The target is a DUF4398 domain-containing protein from Duganella.

Target sequence: MKTKTLMMSALFSMISAAAFAQNPVAQDSREIKHDNAVIAVKKGEVAAGKQQLQAEHQETKALAHAEHQALKKGDVVQAKQLDQARHDEQHAMQQQKQAIKHDKKVIARHRVDKHEAQIAREEDKLKHEHEAGKI

Starting minibinder: DEEEEEEKKEKKEEKKDKVMDKLEEMEDRLDKGKDKILNLLEKALAAAASSGGGSSKAKKIASILLDLIISVLSFNLKADTFFDDQMDAIDAAD

Folding the sequences together gives this model.
Amino acid sequence: MKTKTLMMSALFSMISAAAFAQNPVAQDSREIKHDNAVIAVKKGEVAAGKQQLQAEHQETKALAHAEHQALKKGDVVQAKQLDQARHDEQHAMQQQKQAIKHDKKVIARHRVDKHEAQIAREEDKLKHEHEAGKI
Amino acid sequence: DEEEEEEKKEKKEEKKDKVMDKLEEMEDRLDKGKDKILNLLEKALAAAASSGGGSSKAKKIASILLDLIISVLSFNLKADTFFDDQMDAIDAAD
Repeated sequence: MKTKTLMMSALFSMISAAAFAQNPVAQDSREIKHDNAVIAVKKGEVAAGKQQLQAEHQETKALAHAEHQALKKGDVVQAKQLDQARHDEQHAMQQQKQAIKHDKKVIARHRVDKHEAQIAREEDKLKHEHEAGKI
Repeated sequence: DEEEEEEKKEKKEEKKDKVMDKLEEMEDRLDKGKDKILNLLEKALAAAASSGGGSSKAKKIASILLDLIISVLSFNLKADTFFDDQMDAIDAAD
């Protein structure tokens, strides 16, 4: 039983590791699926972040308008308070922009990974046909 | 087809991002000047309130600074509207 068990255990280990190496078309397809999933999630995050950024931009515009009205009345104390609030909102916008920039970099990376996997999949299909004696 | 439509949407968003970046660059440059003027205005008003002999000069300086900062902020608000209109035009382009 030890020889049979060792052979089955070694075969199982080889099948597990070789599932990635021996079936490279399936591995390429799994990479493409993973890249698409990450791109979809990150695109959703970019869209939500841009929506938030637009809302924050409208708030800075409203604060700038209120600051303008305060200055027209000569209320410099209120104008300074509104100016600080506008700067705080601009800081939040900058943080949101950096988050969007990061998500876009991840999308770009995974688009490249997807294209490489698509090329590798076509190459692996041709190699499989050659090894099977079809060409 | 769906992939072509997605590419058009991405190009529109890229154009809008560039427009927003230009607006933000301009606003940042003007904000530095506006913040200096606002601080000087606050100091001029404090001097006008505390000095009987010098209050006429301080009030004149404060008036000039107030007019200047109102002008800068009015320009910023008009520029913001112009860039919002550009973004609307990009969205409407088809």

All structures here are predicted, and every change in binding is a computer model's assessment of those structures, not a measurement.

Round 1. What do the binder mutations p.Glu13Gln, p.Asp21Gln and p.Leu77Tyr do? In helix 1, Glu13 and Asp21 form salt bridges with target Lys50 and Lys97. In helix 2, Leu77 rests against target Ala64, His65 and His68.

Result: The variant is expected to be a much weaker binder, so the starting design remains the incumbent, the best so far. No reliable pose emerges, but losing two charge pairs while adding a bulky ring may be responsible.

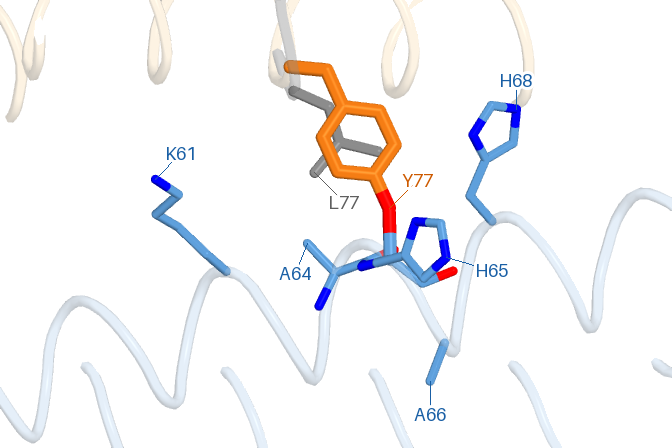
Binder p.Leu77Tyr near target Ala64, His65 and His68, with the old side chain gray, the new one orange and target residues blue. Only one of the repeated predictions is pictured each time, with dashes for its possible hydrogen bonds; the discussion ignores those that don't recur across predictions.

Round 2. How do p.Asn39Trp and p.Leu77Trp fare? Asn39 hydrogen-bonds to target Lys80, while Leu77 spans target Ala64, His65 and His68.

Result: The pair is inferior by the score. Trp39 finds no stable partner, and Trp77 keeps only His65. Binder Ile70 gains target His68, but binder Asp80 loses its bond to target His57. Tryptophan may be too large to settle where leucine does.

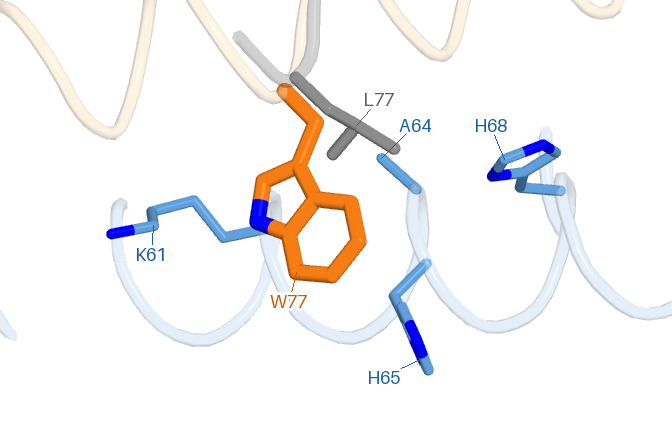
Binder p.Leu77Trp beside target Ala64, His65 and His68.

Round 3. What follows from p.Lys34Met, p.Leu41Tyr, p.Leu45Glu and p.Leu66Phe? Lys34 bridges target Glu67 and Asp83, close to the like-charged Arg86. Leu41 and Leu45 touch target Val76, and Leu66 touches target Leu71.

Result: Much weaker binding is expected, and the model cannot place the binder with confidence. Removing a double salt bridge and putting charge beside a valine are both plausible costs.

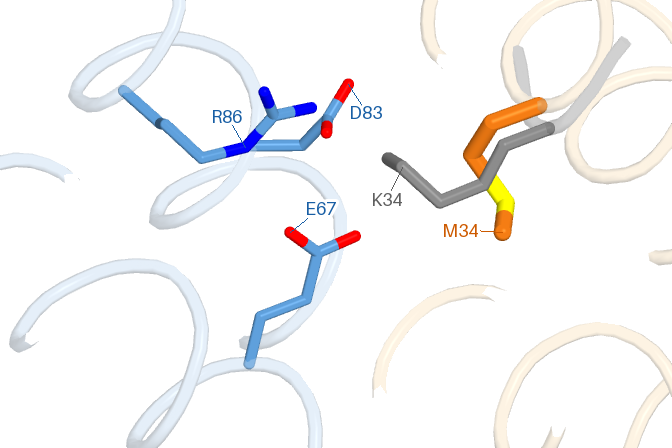
Binder p.Lys34Met, overlaid on the earlier pose, with target Glu67, Asp83 and Arg86.

Round 4. What about p.Lys34Trp, p.Leu45Ile and p.Asp80Glu? The original residues contact the target's Glu67 and Asp83, its Val76 and its His57, respectively.

Result: By the score, this design is far inferior. Its pose is uncertain, though tryptophan cannot supply the positive charge that the two target acids presumably favor.

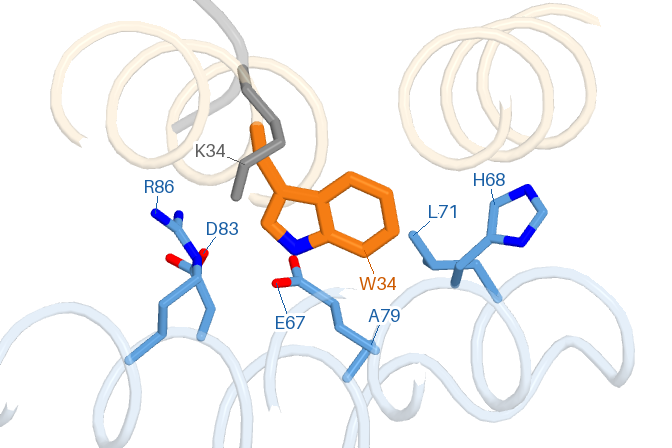
Binder p.Lys34Trp, overlaid on the earlier pose, among target Glu67, Leu71, Asp83 and Arg86.

Round 5. How does the binder respond to p.Leu41Glu, p.Ile70Tyr and p.Ser74Gln? Leu41 meets target Val76, Ile70 lies against target Leu71 and Lys72, and Ser74 grazes target His68.

Result: It is expected to be a weaker binder. There is no dependable pose, but more polar side chains may suit the greasy Leu71 and Val76 patch poorly.

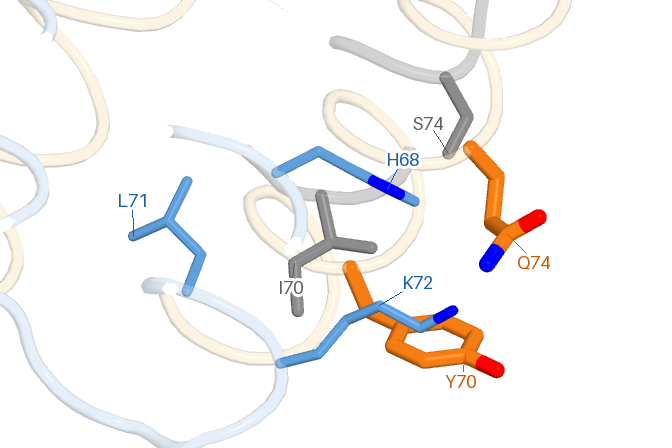
Binder p.Ile70Tyr and p.Ser74Gln, overlaid on the earlier pose, near target His68, Leu71 and Lys72.

Round 6. Where do p.Glu13Met, p.Leu23Arg, p.Asp80Glu and p.Asp84Leu lead? Glu13 and Asp84 pair with target Lys50 and Lys61. Leu23 brushes target His57, to which Asp80 hydrogen-bonds.

Result: The variant is far inferior by the score and has no trustworthy pose. Trading two acids for neutral residues and adding arginine probably weakens attraction to this lysine-rich surface.

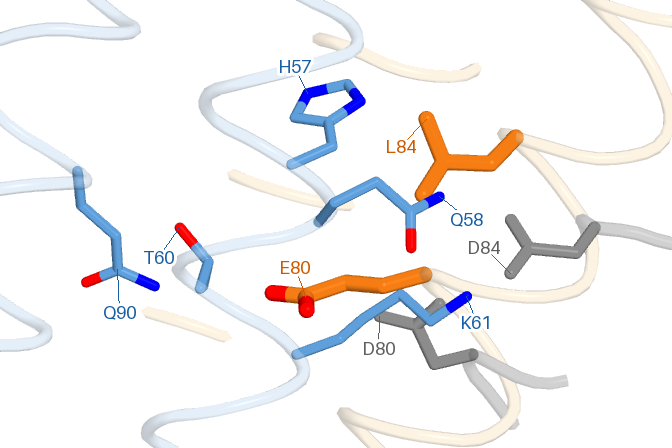
Binder p.Asp80Glu and p.Asp84Leu near target His57, Thr60 and Lys61.

Round 7. What is the effect of p.Glu42Asp, p.Lys78Glu, p.Asp80Ile and p.Asp91Met? Glu42 packs and pairs with target Lys80, and Asp80 bonds to target His57. Lys78 and Asp91 have no regular partner.

Result: A stronger binder is expected, and it becomes the incumbent with all four mutations. Asp42 preserves the salt bridge, Ile80 leans on target Lys61, and binder Asp84 takes over the bond to His57. Binder Asn39 lets go of Lys80, while Glu78 and Met91 make no lasting contact. Packing against lysine's hydrocarbon stem may help, though no single mutation can be credited.

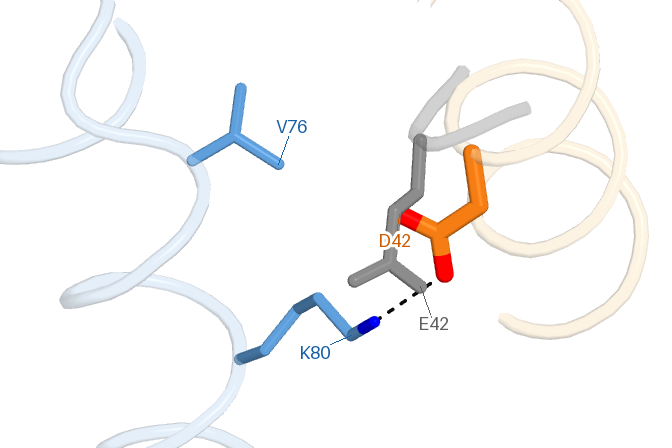
Binder p.Glu42Asp beside target Val76 and Lys80.

Round 8. What happens with p.Leu41Gln and p.Leu77Val? These leucines cover target Val76 and the target's Ala64, His65 and His68, respectively.

Result: The design is inferior to the new incumbent by the score. Gln41 still reaches Val76, but the binder shifts, and Val77 meets Glu67, His68 and Leu71. Some contacts form, while binder Asp42, Leu45 and Ile69 lose their packing. The shorter valine may encourage a less favorable seating.

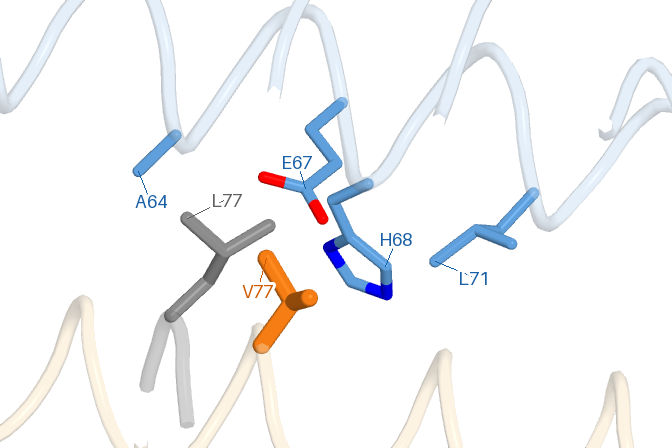
Binder p.Leu77Val with target Ala64, Glu67, His68 and Leu71, the old binder overlaid on the new pose.

Round 9. How do p.Met20Gln and p.Lys34Val compare with the incumbent? Met20 lies against target His57, and Lys34 links target Glu67 and Asp83.

Result: This is expected to be a far weaker binder, with no convincing pose. Suspicion falls again on the missing lysine charge, although the methionine changes too.

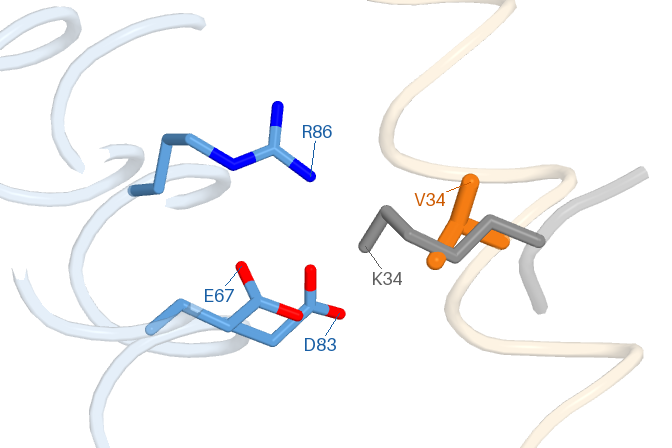
Binder p.Lys34Val, overlaid on the earlier pose, facing target Glu67, Asp83 and Arg86.

Round 10. What comes of p.Leu45Val, p.Leu73Phe and p.Asp84Gln? Leu45 touches target Val76, and Leu73 touches target Glu67 and His68. Asp84 bonds to and packs against target His57 and pairs with target Lys61.

Result: The score marks the variant as inferior. In a shifted pose, Val45 hardly reaches Val76 and Phe73 moves to Leu71. Gln84 hydrogen-bonds to His57, through backbone, and to Thr60, while binder Asp85 picks up the Lys61 salt bridge. Binder Lys34 loses Glu67, which, along with lost packing, may outweigh the gains.

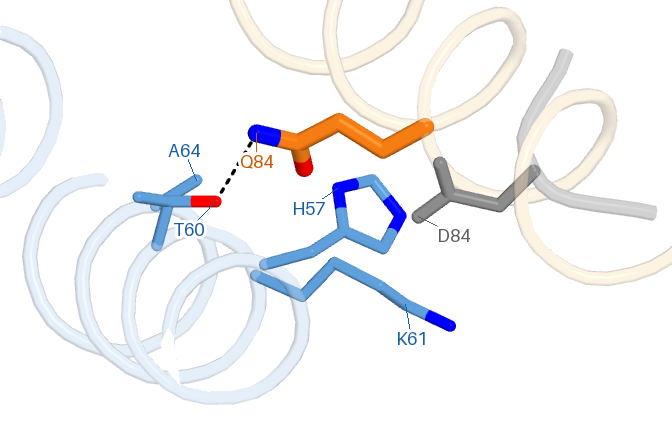
Binder p.Asp84Gln with target His57, Thr60 and Lys61, the old binder overlaid on the new pose.

Round 11. What do p.Met20Gln, p.Ile80His and p.Asp84Tyr bring? Met20 contacts target His57, Ile80 contacts target Lys61, and Asp84 engages both.

Result: Weaker binding is expected. The binder moves, and Tyr84 spreads over target His57, Thr60, Lys61 and Ala64, also bonding to Arg86 and Gln90. Yet Gln20 and His80 only skim the target, and binder Leu38, Asp42 and Ile69 lose packing. One well-connected residue apparently cannot offset losses elsewhere.

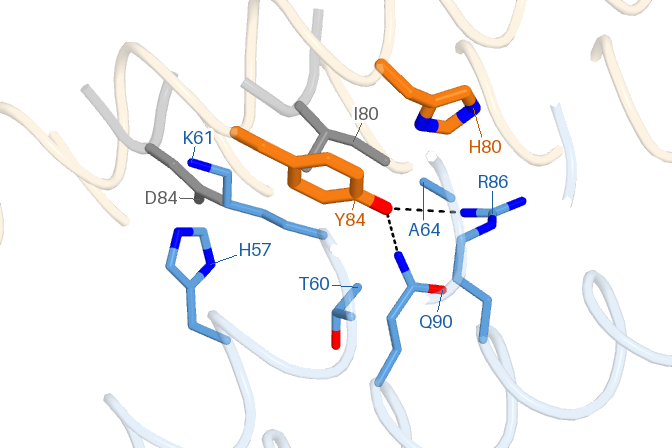
Binder p.Asp84Tyr and p.Ile80His among target His57, Lys61, Arg86 and Gln90, the old binder overlaid on the new pose.

Round 12. How does the design take p.Glu13Pro, p.Lys16Asn, p.Met20Arg and p.Leu41Ile? Glu13 pairs with target Lys50, Lys16 has no consistent partner, and Met20 and Leu41 touch target His57 and Val76.

Result: It is far inferior by the score, and its placement is unresolved. Proline removes a salt bridge and may also disrupt helix 1.

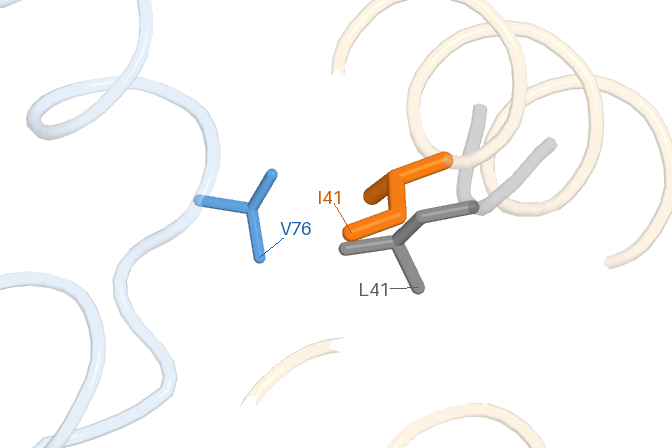
Binder p.Leu41Ile next to target Val76.

Round 13. What changes with p.Glu10Ala, p.Glu13Val and p.Ile70Glu? The glutamates pair with target Arg111 and Lys50, while Ile70 sits against target Leu71 and Lys72.

Result: A much weaker binder is expected, without a credible pose. The mutations remove charge opposite basic residues and add it opposite a leucine, probably a poor exchange at both sites.

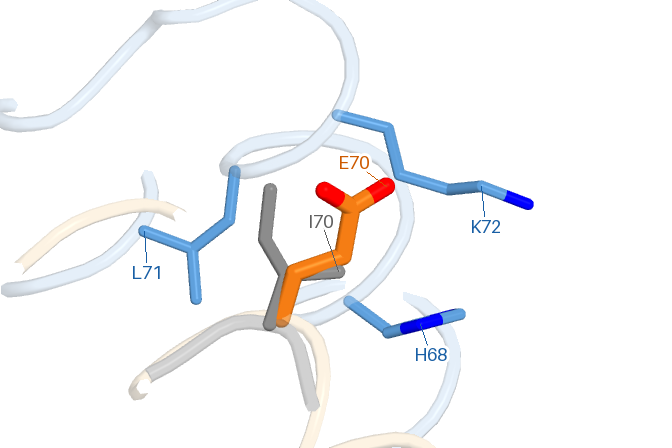
Binder p.Ile70Glu, overlaid on the earlier pose, near target His68, Leu71 and Lys72.

Round 14. What do p.Asp42Asn and p.Ser74Asn do? Asp42 forms a salt bridge with target Lys80, and in the incumbent Ser74 hydrogen-bonds to target His68.

Result: The pair is far inferior by the score. No firm pose is available to explain it, though asparagine keeps aspartate's shape without the charge that attracts Lys80.

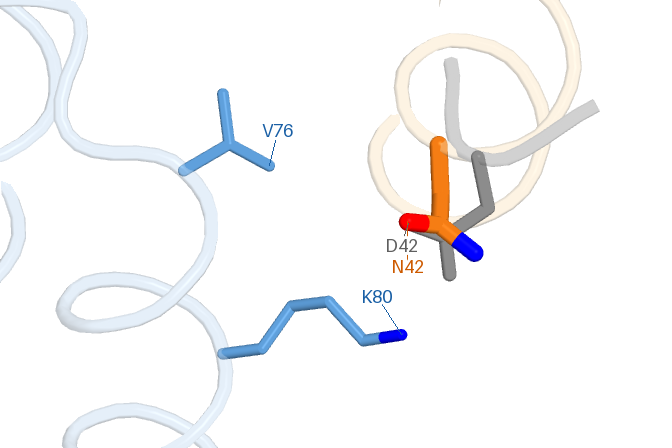
Binder p.Asp42Asn near target Val76 and Lys80.

Round 15. What is the outcome of p.Thr81Met and p.Ile90Val? Neither original residue touches the target consistently.

Result: The variant is superior by the score and takes over as incumbent. Met81 reaches target Ala64, His65 and His68, while Val90 stays out of contact. The pose shifts: binder Ile70 gains target Val76, and Leu73 trades Glu67 for Leu71, although Leu38 and Ile69 lose some packing. Methionine's reach plausibly helps, but it is not tested alone.

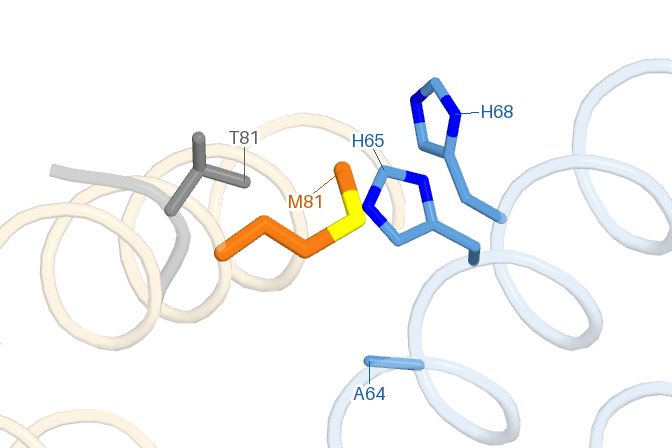
Binder p.Thr81Met with target Ala64, His65 and His68, the old binder overlaid on the new pose.

Round 16. How do p.Leu38Tyr, p.Ser74Ile and p.Leu77Met perform? Leu38 touches target Asp83, Ser74 bonds to target His68, and Leu77 now covers target Ala64, Glu67 and His68.

Result: This design is expected to be a stronger binder and becomes the incumbent. Tyr38 lies against Lys80 and Asp83 and hydrogen-bonds to Glu67. Ile74 meets Leu71 and Lys72, and Met77 keeps leucine's partners. Binder Glu27 and Ile80 engage target Arg86, while Ile70 leaves Leu71. Broader packing and the tyrosine's hydrogen bond may share the credit.

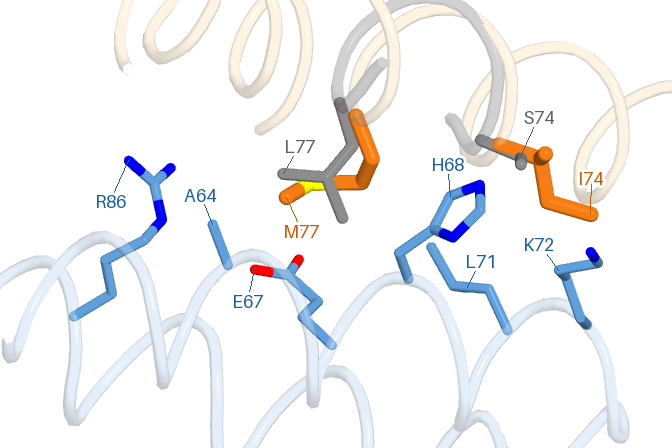
Binder p.Leu77Met and p.Ser74Ile along target Ala64, Glu67, His68, Leu71 and Lys72.

Round 17. What follows from p.Lys34Asp, p.Tyr38Thr and p.Ile80Val? Lys34 and Tyr38 both engage target Glu67 and Asp83, Tyr38 also meets target Lys80, and Ile80 rests on target Arg86.

Result: By the score, the variant is far inferior. Asp34 faces two acids of its own charge, and the smaller Thr38 and Val80 make only glancing contact. Binder Glu27 and Asp35 also lose their bonds to target Arg86 and His87. Repulsion and lost packing probably compound each other.

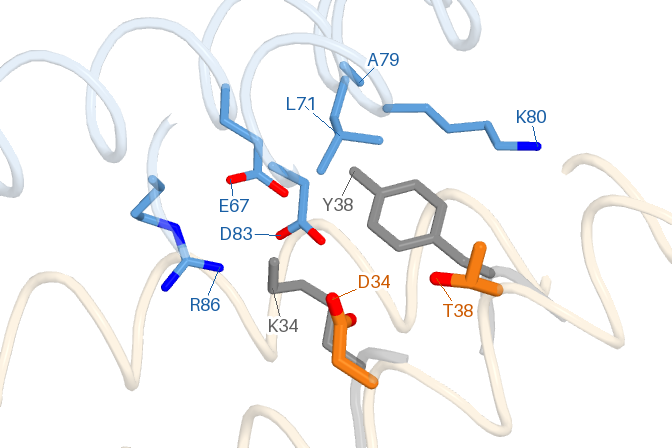
Binder p.Tyr38Thr and p.Lys34Asp near target Glu67, Lys80, Asp83 and Arg86.

The best design is the round 16 incumbent, which carries the mutations of rounds 7, 15 and 16. It has a confidently predicted interface and is expected to be a much stronger binder than the start.

Final sequence: DEEEEEEKKEKKEEKKDKVMDKLEEMEDRLDKGKDKIYNLLDKALAAAASSGGGSSKAKKIASILLDLIISVLIFNMEAIMFFDDQMDAVMAAD

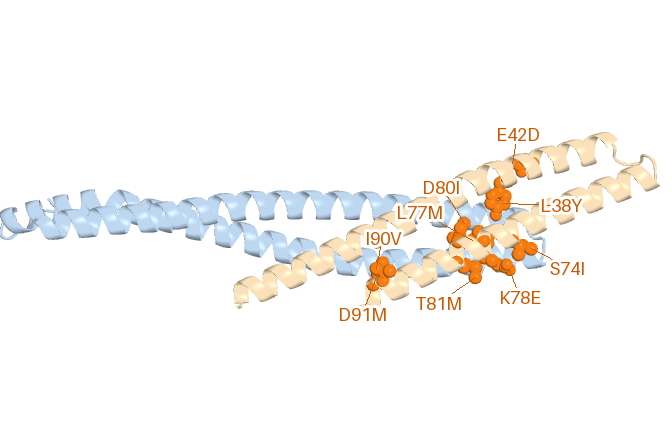
The whole final complex, with the target pale blue, the binder pale orange and side chains that differ from the start as orange spheres.

For this target, the predictions favor an acidic face on helix 1. Binder positions 6, 10, 13, 17, 21, 24, 27, 31 and 42 pair with target Lys43, Arg111, Lys50, Lys104, Lys97, Arg86 and Lys80. Position 34 calls for the opposite charge, a lysine between target Glu67 and Asp83, with tyrosine at 38 alongside.

They also favor aliphatic side chains at binder positions 41, 70, 73 and 74 against target Leu71 and Val76, flexible methionines at 77 and 81 along target Ala64 to His68, and isoleucine at 80 against target Arg86. Further along helix 2, binder Asp84, Asp85 and Asp88 gather around target His57 and Lys61, with Met87 and Met91 also covering His57.

The predictions disfavor replacing binder Lys34, neutralizing paired acids, adding charge opposite the hydrophobic patch, and placing an aromatic ring or a short valine at 77. Because every round combines mutations, these preferences are inferred from patterns, with no position tested alone.